Biochemist: The target is a bacterial SET domain-containing protein, and the sequence may be just one domain of it. The binder is an 89-residue minibinder. Every structure and every binding outcome we discuss is computed, not measured, so whether any of these designs really binds is unknown.
Target: MSTADVESRPSPIAGLGLFAKREFAPGERIAPYSGPTTSEPPLESSPGGKVYALEITPGRWLDGSSADNPSRHANHACQPNAELIWDEEESLAWLTALRPIDAAEEITFDYGFSLAESLFHPCACGATDCVGRIIADPLRPALRRHLRFSRPRD
Starting binder, our first template: QVFLPRMRSALSPAVADFFRARQMLEEALYLDGQPTEPVDVTLRGIRGRYDPREKTVEFTPGGRRRTVRFSDAELAALYASFGLEYVPR

Predicted structure:
């Protein structure tokens, strides 16, 4: 772990989560999200498991699966309190606060999943606009329509 | 300005346009399955149009027209992720 400001522990959202050890102001960098960049999507993802790969640009991914990534356990929320900001010079992303974060609050971001990816990834973040799946915020209305017209997958 | 992950907004305008266009294309595929005619979509208040013949998504964020062209390989991969068969023209 490379930072004293965050810790991982069991989360009511999913598995482990990332939690603030102090307050953060909006716009403040919280912790890096680090790992090698690849020209192929990482191949070791589990079906329905936690995803650590972030698409930086088309055809370029950041593989955050290493235990050296201090942010690897940050969960998705549909109304997140942080976002990832890519820093080309440092070749890593920074979790950055979108709004005030209190000590002991879980740190979350929008995973940016596609409609197809959402079908394998339930969401229990508790947000009022959550539709029960991990989905990029702009695509949530389309997913809601899809779920109305299709049988949910188990 | 917290509507999209800032990682996407800190990228070049062309990369940001591509990701937005791909999301519009995903919505179009859910609306019409395998469209043969242009499909209009709206993504967070921005209107866009997928043209399967031209292989483009056009949209006008803030009054400026953007057009993103997709390759056959990009379309085939995206269609396959929805269980659809892409037939190149």
């Amino acid at each position: 772990m490379s930072t004293a400001d965050v810790e991982s522990r069991p989360s009511p959202i999913a598995g482990l989560g990332l939690f603030a050890k102090r307050e953060f102001a909006p716009g403040e960098r919280i912790a890096p999200y680090s790992g090698p960049t690849t020209s192929e999507p990482p191949l070791e993802s589990s079906p329905g498991g936690k995803v650590y790969a972030l698409e930086i640009t088309p055809g370029r991914w950041l593989d955050g699966s290493s235990a050296d990534n201090p942010s690897r356990h940050a969960n998705h929320a549909c109304q997140p309190n942080a976002e990832l900001i890519w820093d080309e010079e440092e070749s890593l992303a920074w979790l950055t606060a979108l709004r005030p974060i209190d000590a002991a609050e879980e740190i979350t971001f929008d995973y940016g999943f596609s409609l197809a990816e959402s079908l394998f990834h339930p969401c229990a973040c508790g947000a009022t606009d959550c539709v029960g799946r991990i989905i990029a915020d702009p695509l949530r209305p389309a997913l809601r329509r899809h779920l109305r017209f299709s049988r949910p997958r188990d | 300005q917290v509507f999209l992950p800032r990682m996407r907004s800190a990228l070049s305008p062309a990369v940001a346009d591509f990701f937005r266009a791909r999301q519009m294309l995903e919505e179009a595929l859910y609306l019409d399955g395998q469209p043969t005619e242009p499909v209009d979509v709206t993504l967070r208040g921005i209107r866009g149009r997928y043209d399967p013949r031209e292989k483009t998504v056009e949209f006008t964020p803030g009054g400026r027209r953007r057009t993103v062209r997709f390759s056959d390989a990009e379309l085939a991969a995206l269609y396959a992720s929805f269980g659809l068969e892409y037939v190149p023209r």
The first mutation is P5->L, in the binder's strand 1. P5 makes only marginal contact with the target's D110. What happens?

Structural biologist: The variant is predicted to bind more weakly, so the template stays. The model doesn't settle on a reliable pose, and so little contact at P5 doesn't explain the loss.

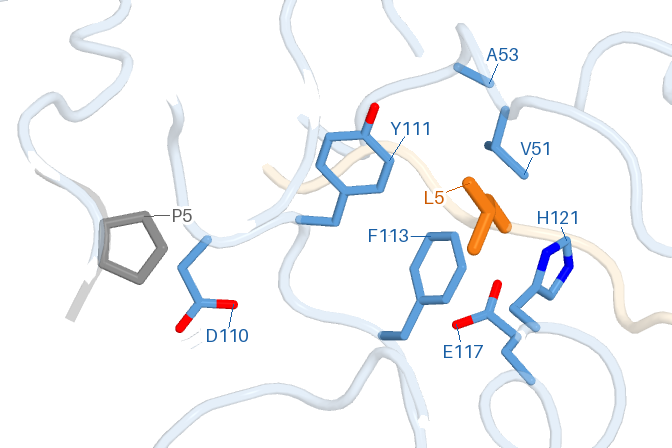
P5->L, the variant laid onto the earlier design's pose, with the old side chain gray, the new one orange and target residues V51, A53, D110, Y111, F113, E117 and H121 blue. In every panel, a dashed line is a polar contact in that particular model; some don't hold up in repeat predictions, and the text doesn't count them.

Biochemist: Next is M7->L, also in strand 1. M7 sits against L54, I56, L84 and W86 of the target.

Structural biologist: Predicted binding is about the same, and the template is kept. L7 touches only L84, and the pose shifts: binder L11 reaches W86 and R44 reaches P141, while V15 loses P58 and E26 loses its hydrogen bond to the backbone of L115. The likely reason is that one nonpolar side chain replaces another, with gains and losses roughly balancing.

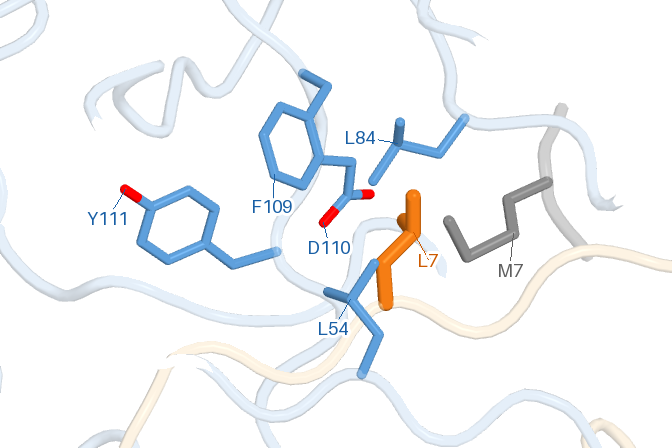
M7->L, the old binder laid onto the new pose, with target residues L54, L84, F109, D110 and Y111.

Biochemist: Now helix 1, with E26->N. The E26 side chain hydrogen-bonds to the backbone of target L115 and rests on S114.

Structural biologist: This one is predicted to bind more weakly, and no trustworthy pose comes out. Asparagine is polar too, but shorter and uncharged, so it may not replace what glutamate does here. The template is unchanged.

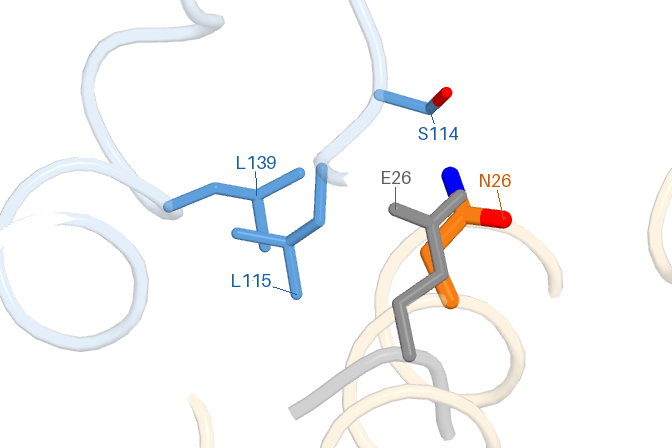
E26->N, with target residues S114, L115 and L139.

Biochemist: The next round pairs V2->R in strand 1 with F19->E in helix 1. V2 has no lasting contact with the target, while F19 lies on E55, T57 and P58.

Structural biologist: The pair is predicted to bind more weakly, again without a dependable pose, and is dropped. F19->E puts a negative charge where an aromatic ring sat near the target's own negative E55, which plausibly hurts. Still, the two mutations came together, so neither can be blamed alone.

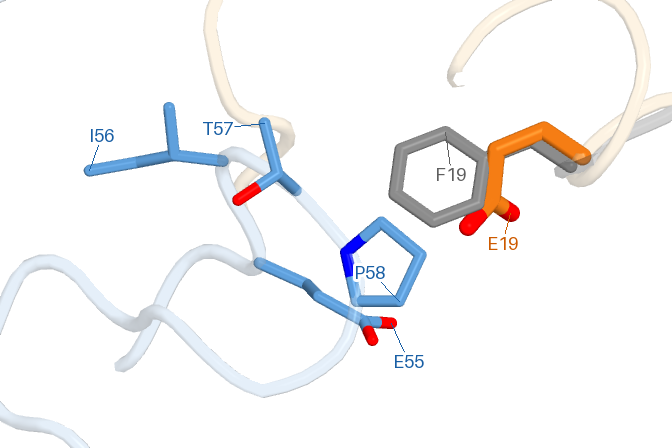
F19->E, the variant laid onto the earlier design's pose, with target residues E55, I56, T57 and P58.

Biochemist: R44->N is in a binder loop. R44 forms a salt bridge with target D137 and also touches P138.

Structural biologist: It makes little difference to predicted binding, and the template stays. N44 keeps P138 but loses the salt bridge. As the pose shifts, binder F3 meets Y111 and Q23 meets P138, which may compensate for the lost charge pair.

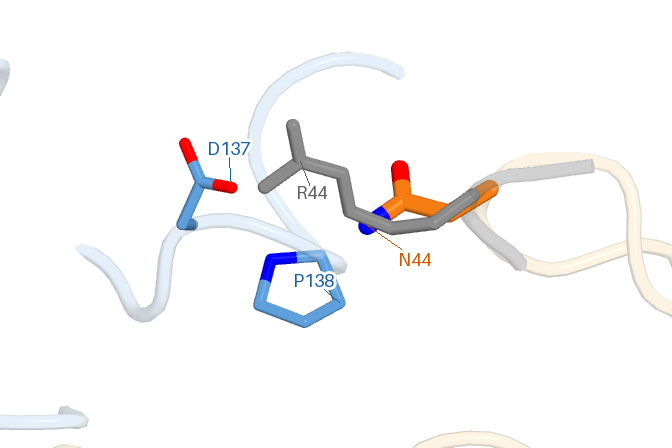
R44->N, with target residues D137 and P138.

Biochemist: Y30->H, back in helix 1. Y30 packs against L115 and H146 of the target.

Structural biologist: The histidine variant is predicted to bind more weakly, with no pose to rely on. Histidine is aromatic but smaller and more polar than tyrosine, probably a poorer partner for L115. Y30 remains.

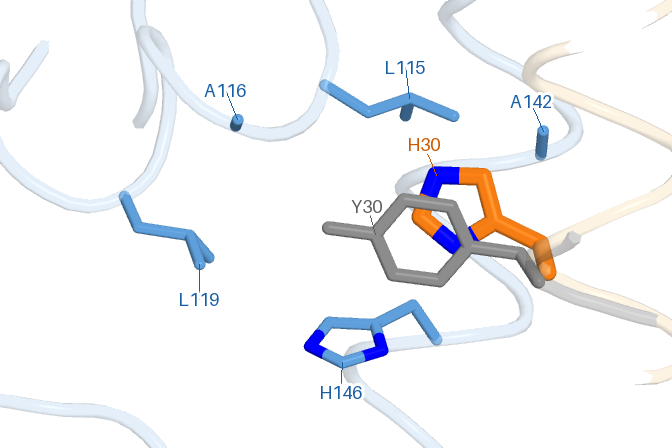
Y30->H, the variant laid onto the earlier design's pose, with target residues L115, A116, L119, A142 and H146.

Biochemist: V2->R returns, this time with R22->W in helix 1. R22 makes a salt bridge with target E55; V2 still has no steady partner.

Structural biologist: Together they are predicted to bind more weakly, and the pose is uncertain. Tryptophan cannot offer E55 a positive charge, a reasonable suspect, though V2->R shares the round. The template holds.

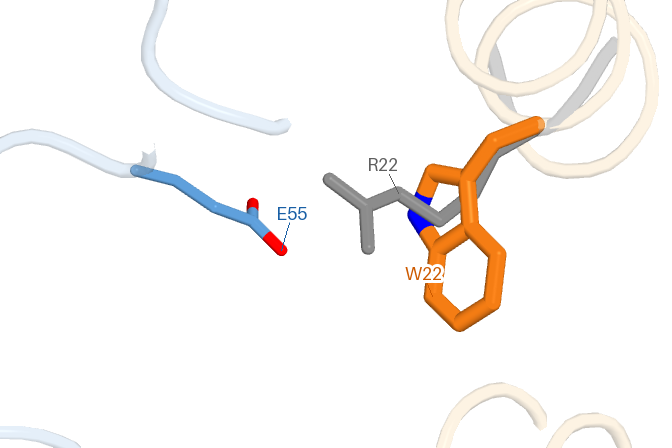
R22->W, the variant laid onto the earlier design's pose, with target residue E55.

Biochemist: F19->E also comes back, now beside R44->P. F19 covers E55, T57 and P58; R44 pairs with D137 and touches P138.

Structural biologist: This double mutant, too, is predicted to bind more weakly, with no well-defined pose, and isn't carried forward. The suspicion about a negative charge near E55 fits again, but F19->E has yet to be tested alone.

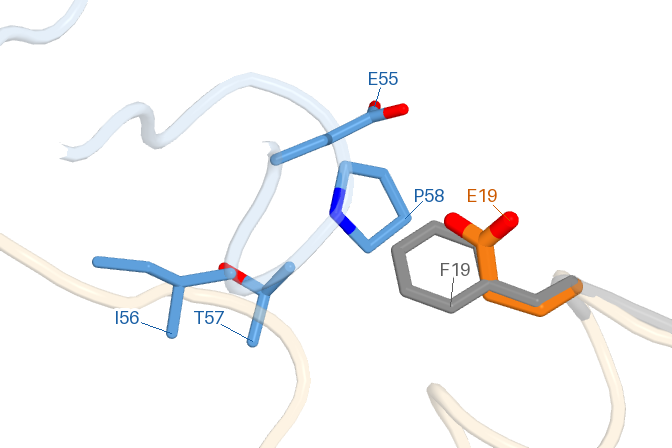
F19->E in the variant that also carries R44->P, laid onto the earlier design's pose, with target residues E55, I56, T57 and P58.

Biochemist: What about E26->H? As before, E26 hydrogen-bonds to the backbone of L115 and contacts S114.

Structural biologist: Weaker binding is predicted here as well, and the pose can't be trusted. Histidine, like asparagine, lacks glutamate's negative charge and flexible length, so it may not fill the same role. E26 stays.

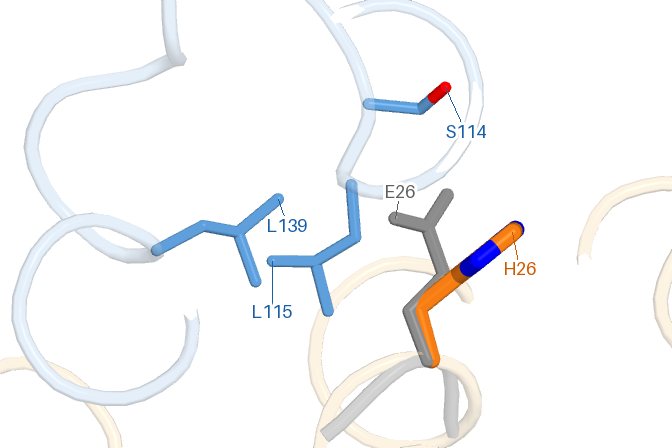
E26->H, the variant laid onto the earlier design's pose, with target residues S114, L115 and L139.

Biochemist: Y30->F removes only the hydroxyl from the ring that touches L115 and H146.

Structural biologist: It is predicted to bind more tightly, and F30 joins the template. The ring now packs on L119 and L143 as well as L115 and H146. A less polar ring probably suits these leucines better.

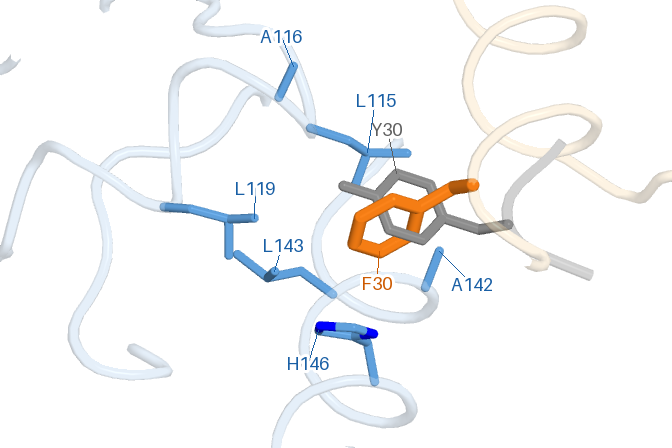
Y30->F, with target residues L115, A116, L119, A142, L143 and H146.

Biochemist: On that new template, V2->Y comes with A10->L, which sits in a loop. V2 just grazes target E117, and A10 just grazes W86.

Structural biologist: Predicted binding barely changes, so neither mutation is kept. Y2 finds no stable partner. L10 lies against W86 and D87, and binder R6 picks up Y111, yet the added contact brings no predicted benefit.

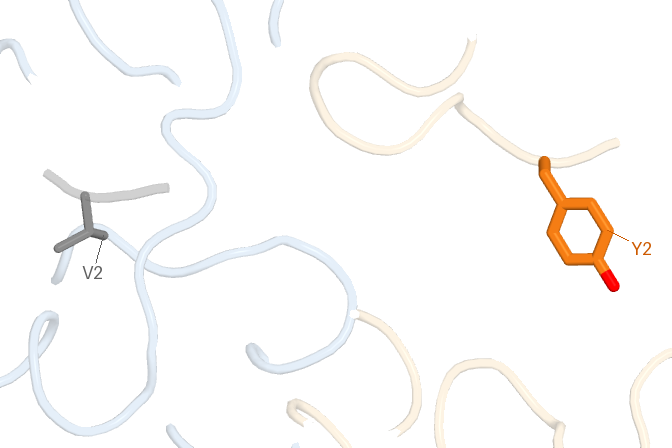
V2->Y, the old binder laid onto the new pose, with no target residue close enough to be drawn.

Biochemist: Q1->E, at the very start of strand 1, where Q1 has no steady contact with the target.

Structural biologist: It is predicted to bind more weakly. E1 has no steady contact either, and E26 even gains packing on L115, so the contacts don't explain the drop. The template keeps Q1.

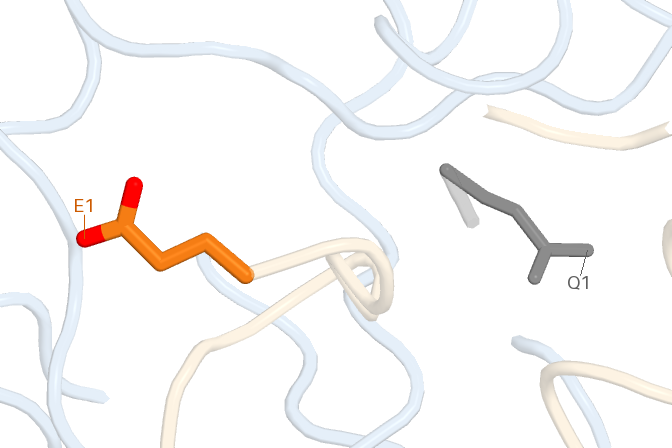
Q1->E, the old binder laid onto the new pose, with no target residue close enough to be drawn.

Biochemist: Now L4->M in strand 1 together with F30->I in helix 1. L4 has slight contact with L84, D110 and G112; F30 packs on L115, L119, L143 and H146.

Structural biologist: The pair is predicted to bind much more weakly, with no convincing pose, and is rejected. Isoleucine is nonpolar but lacks the aromatic ring, a possible cause, though L4->M may contribute.

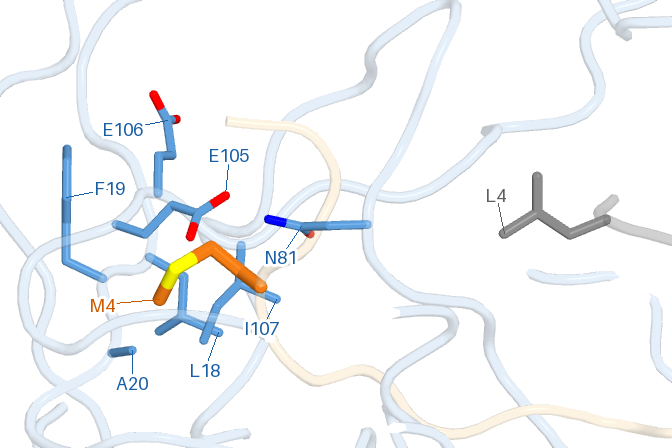
L4->M, the variant laid onto the earlier design's pose, with target residues L18, F19, A20, N81, E105, E106 and I107.

Biochemist: F30->M tests that position by itself, against the same four target residues.

Structural biologist: Methionine is predicted to bind more weakly. M30 still reaches L115 and H146 but no longer L119 or L143. Being nonpolar is apparently not enough; the broad, flat ring seems to matter. F30 stays.

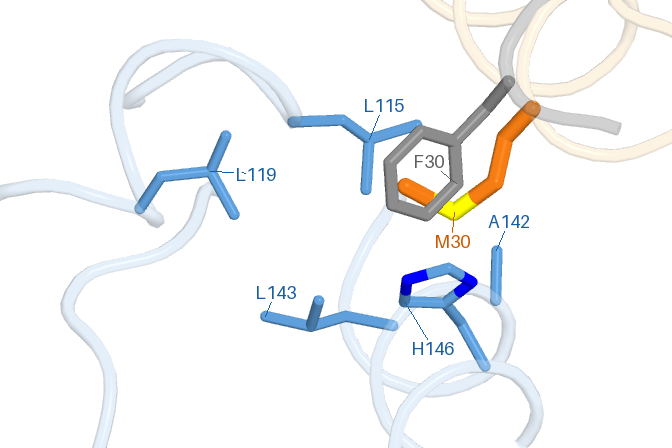
F30->M, with target residues L115, L119, A142, L143 and H146.

Biochemist: The next round restores tyrosine with F30->Y and adds V15->E, also in helix 1. V15 packs on T57 and P58, and F30 has its usual four partners.

Structural biologist: This pair is predicted to bind much more weakly, without a reliable pose, and is discarded. V15->E swaps a nonpolar side chain for a charged one beside P58, which could hurt, but the round can't separate it from F30->Y.

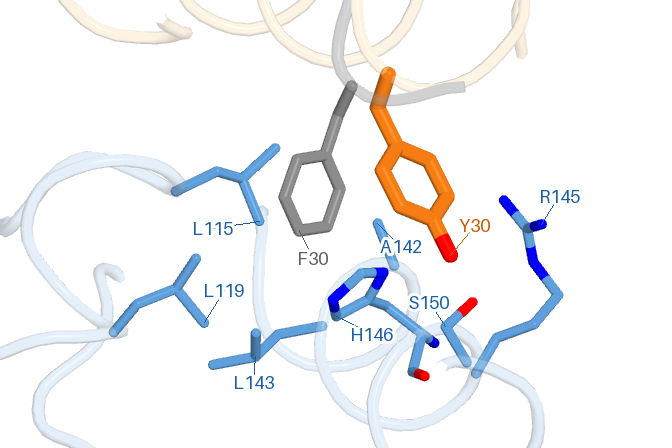
F30->Y, the variant laid onto the earlier design's pose, with target residues L115, L119, A142, L143, R145, H146 and S150.

Biochemist: P5->L again, now on the F30 template and joined by Q34->P in a loop. P5 only brushes G112, and Q34 has no steady contact.

Structural biologist: Together they are predicted to bind much more tightly, and both enter the template. L5 packs on Y33, Y52, A53, L54, F109 and Y111, and its backbone hydrogen-bonds with the backbones of A53 and E55. Binder R6 gains a salt bridge with E55, and R8 one with D110. A nonpolar leucine plausibly suits that largely nonpolar, aromatic patch. P34 touches nothing steadily, but its share remains unknown, especially as P5->L alone fared worse on the earlier template.

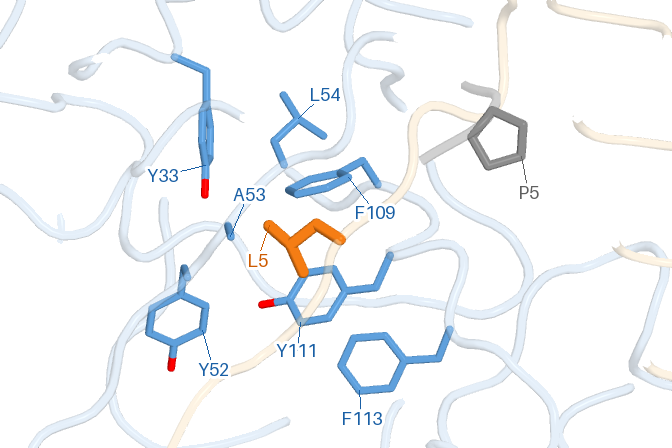
P5->L, the old binder laid onto the new pose, with target residues Y33, Y52, A53, L54, F109, Y111 and F113.

Biochemist: R6->G is next door. R6 now has salt bridges with E55 and E117, a backbone hydrogen bond with Y111, and packing on G112.

Structural biologist: Glycine is predicted to bind more weakly. G6 only skims L84, the pose shifts, and L5 loses its backbone hydrogen bonds with A53 and E55, although F3 gains contact with A53. Losing a positive charge between two glutamates is the likely reason. R6 is retained.

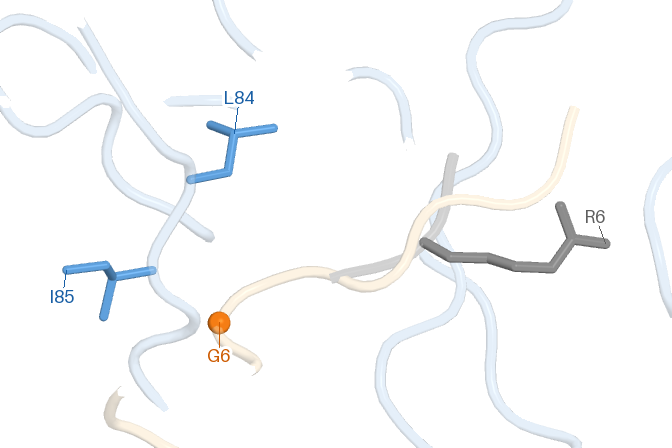
R6->G, the old binder laid onto the new pose, with target residues L84 and I85.

Biochemist: And R6->Y, which replaces the same salt bridges, backbone hydrogen bond and G112 contact with whatever an aromatic side chain can make?

Structural biologist: It is predicted to bind much more weakly, so the template stands. Y6 still packs on G112, but both salt bridges are gone, and R8 loses D110 as the pose shifts. Again, the missing positive charge is the simplest explanation.

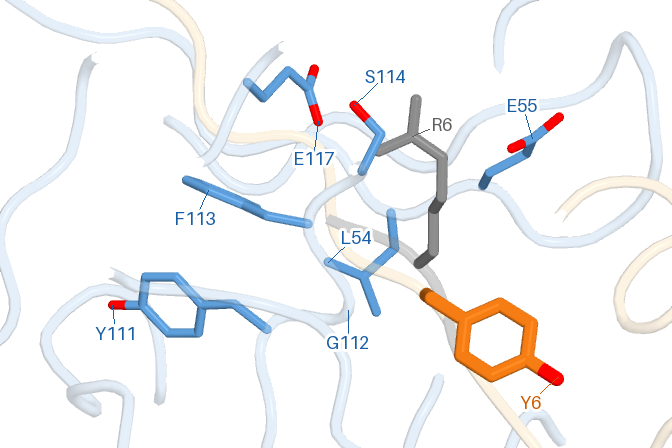
R6->Y, with target residues L54, E55, Y111, G112, F113, S114 and E117.

Biochemist: Which design is best overall, then?

Structural biologist: The one carrying Y30->F, P5->L and Q34->P, predicted to bind much more tightly than the start.
Final binder: QVFLLRMRSALSPAVADFFRARQMLEEALFLDGPPTEPVDVTLRGIRGRYDPREKTVEFTPGGRRRTVRFSDAELAALYASFGLEYVPR

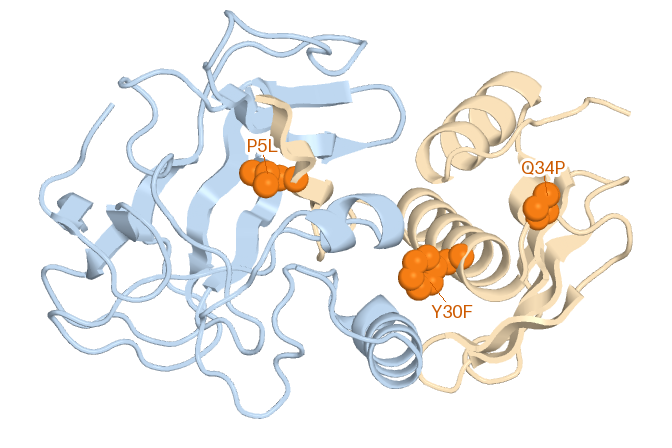
The whole final complex, with the target pale blue, the binder pale orange, and the side chains that differ from the start shown as orange spheres.

Biochemist: What does this target want from a binder?

Structural biologist: The predictions favor a strand 1 that lines up with the target. In the final model, the backbones of Q1, F3, L5 and R6 hydrogen-bond to it. Position 5 favors a nonpolar leucine among Y33, Y52, L54, F109 and Y111, but only in the later setting, with Q34->P alongside. Position 6 favors arginine facing E55 and E117; glycine and tyrosine both do worse. Position 7 needs a nonpolar side chain, and methionine and leucine score alike.

On helix 1, position 30 favors phenylalanine against L115, L143 and H146. Tyrosine is weaker, as are histidine and methionine, and isoleucine failed in a pair. Position 26 favors glutamate near S114 and L115 over asparagine or histidine, though M7->L lost its hydrogen bond at no clear cost. F19 and R22 both sit by E55, so a nonpolar ring and a positive charge look sensible there, but their replacements were only tested in pairs.

The predictions advise against adding negative charge near E55, removing R6's positive charge, or putting a polar or non-aromatic side chain at position 30. R44's salt bridge with D137 looks dispensable, since asparagine does about as well. Q1->E is a caution: a residue without steady contacts can still matter, for reasons the model doesn't show.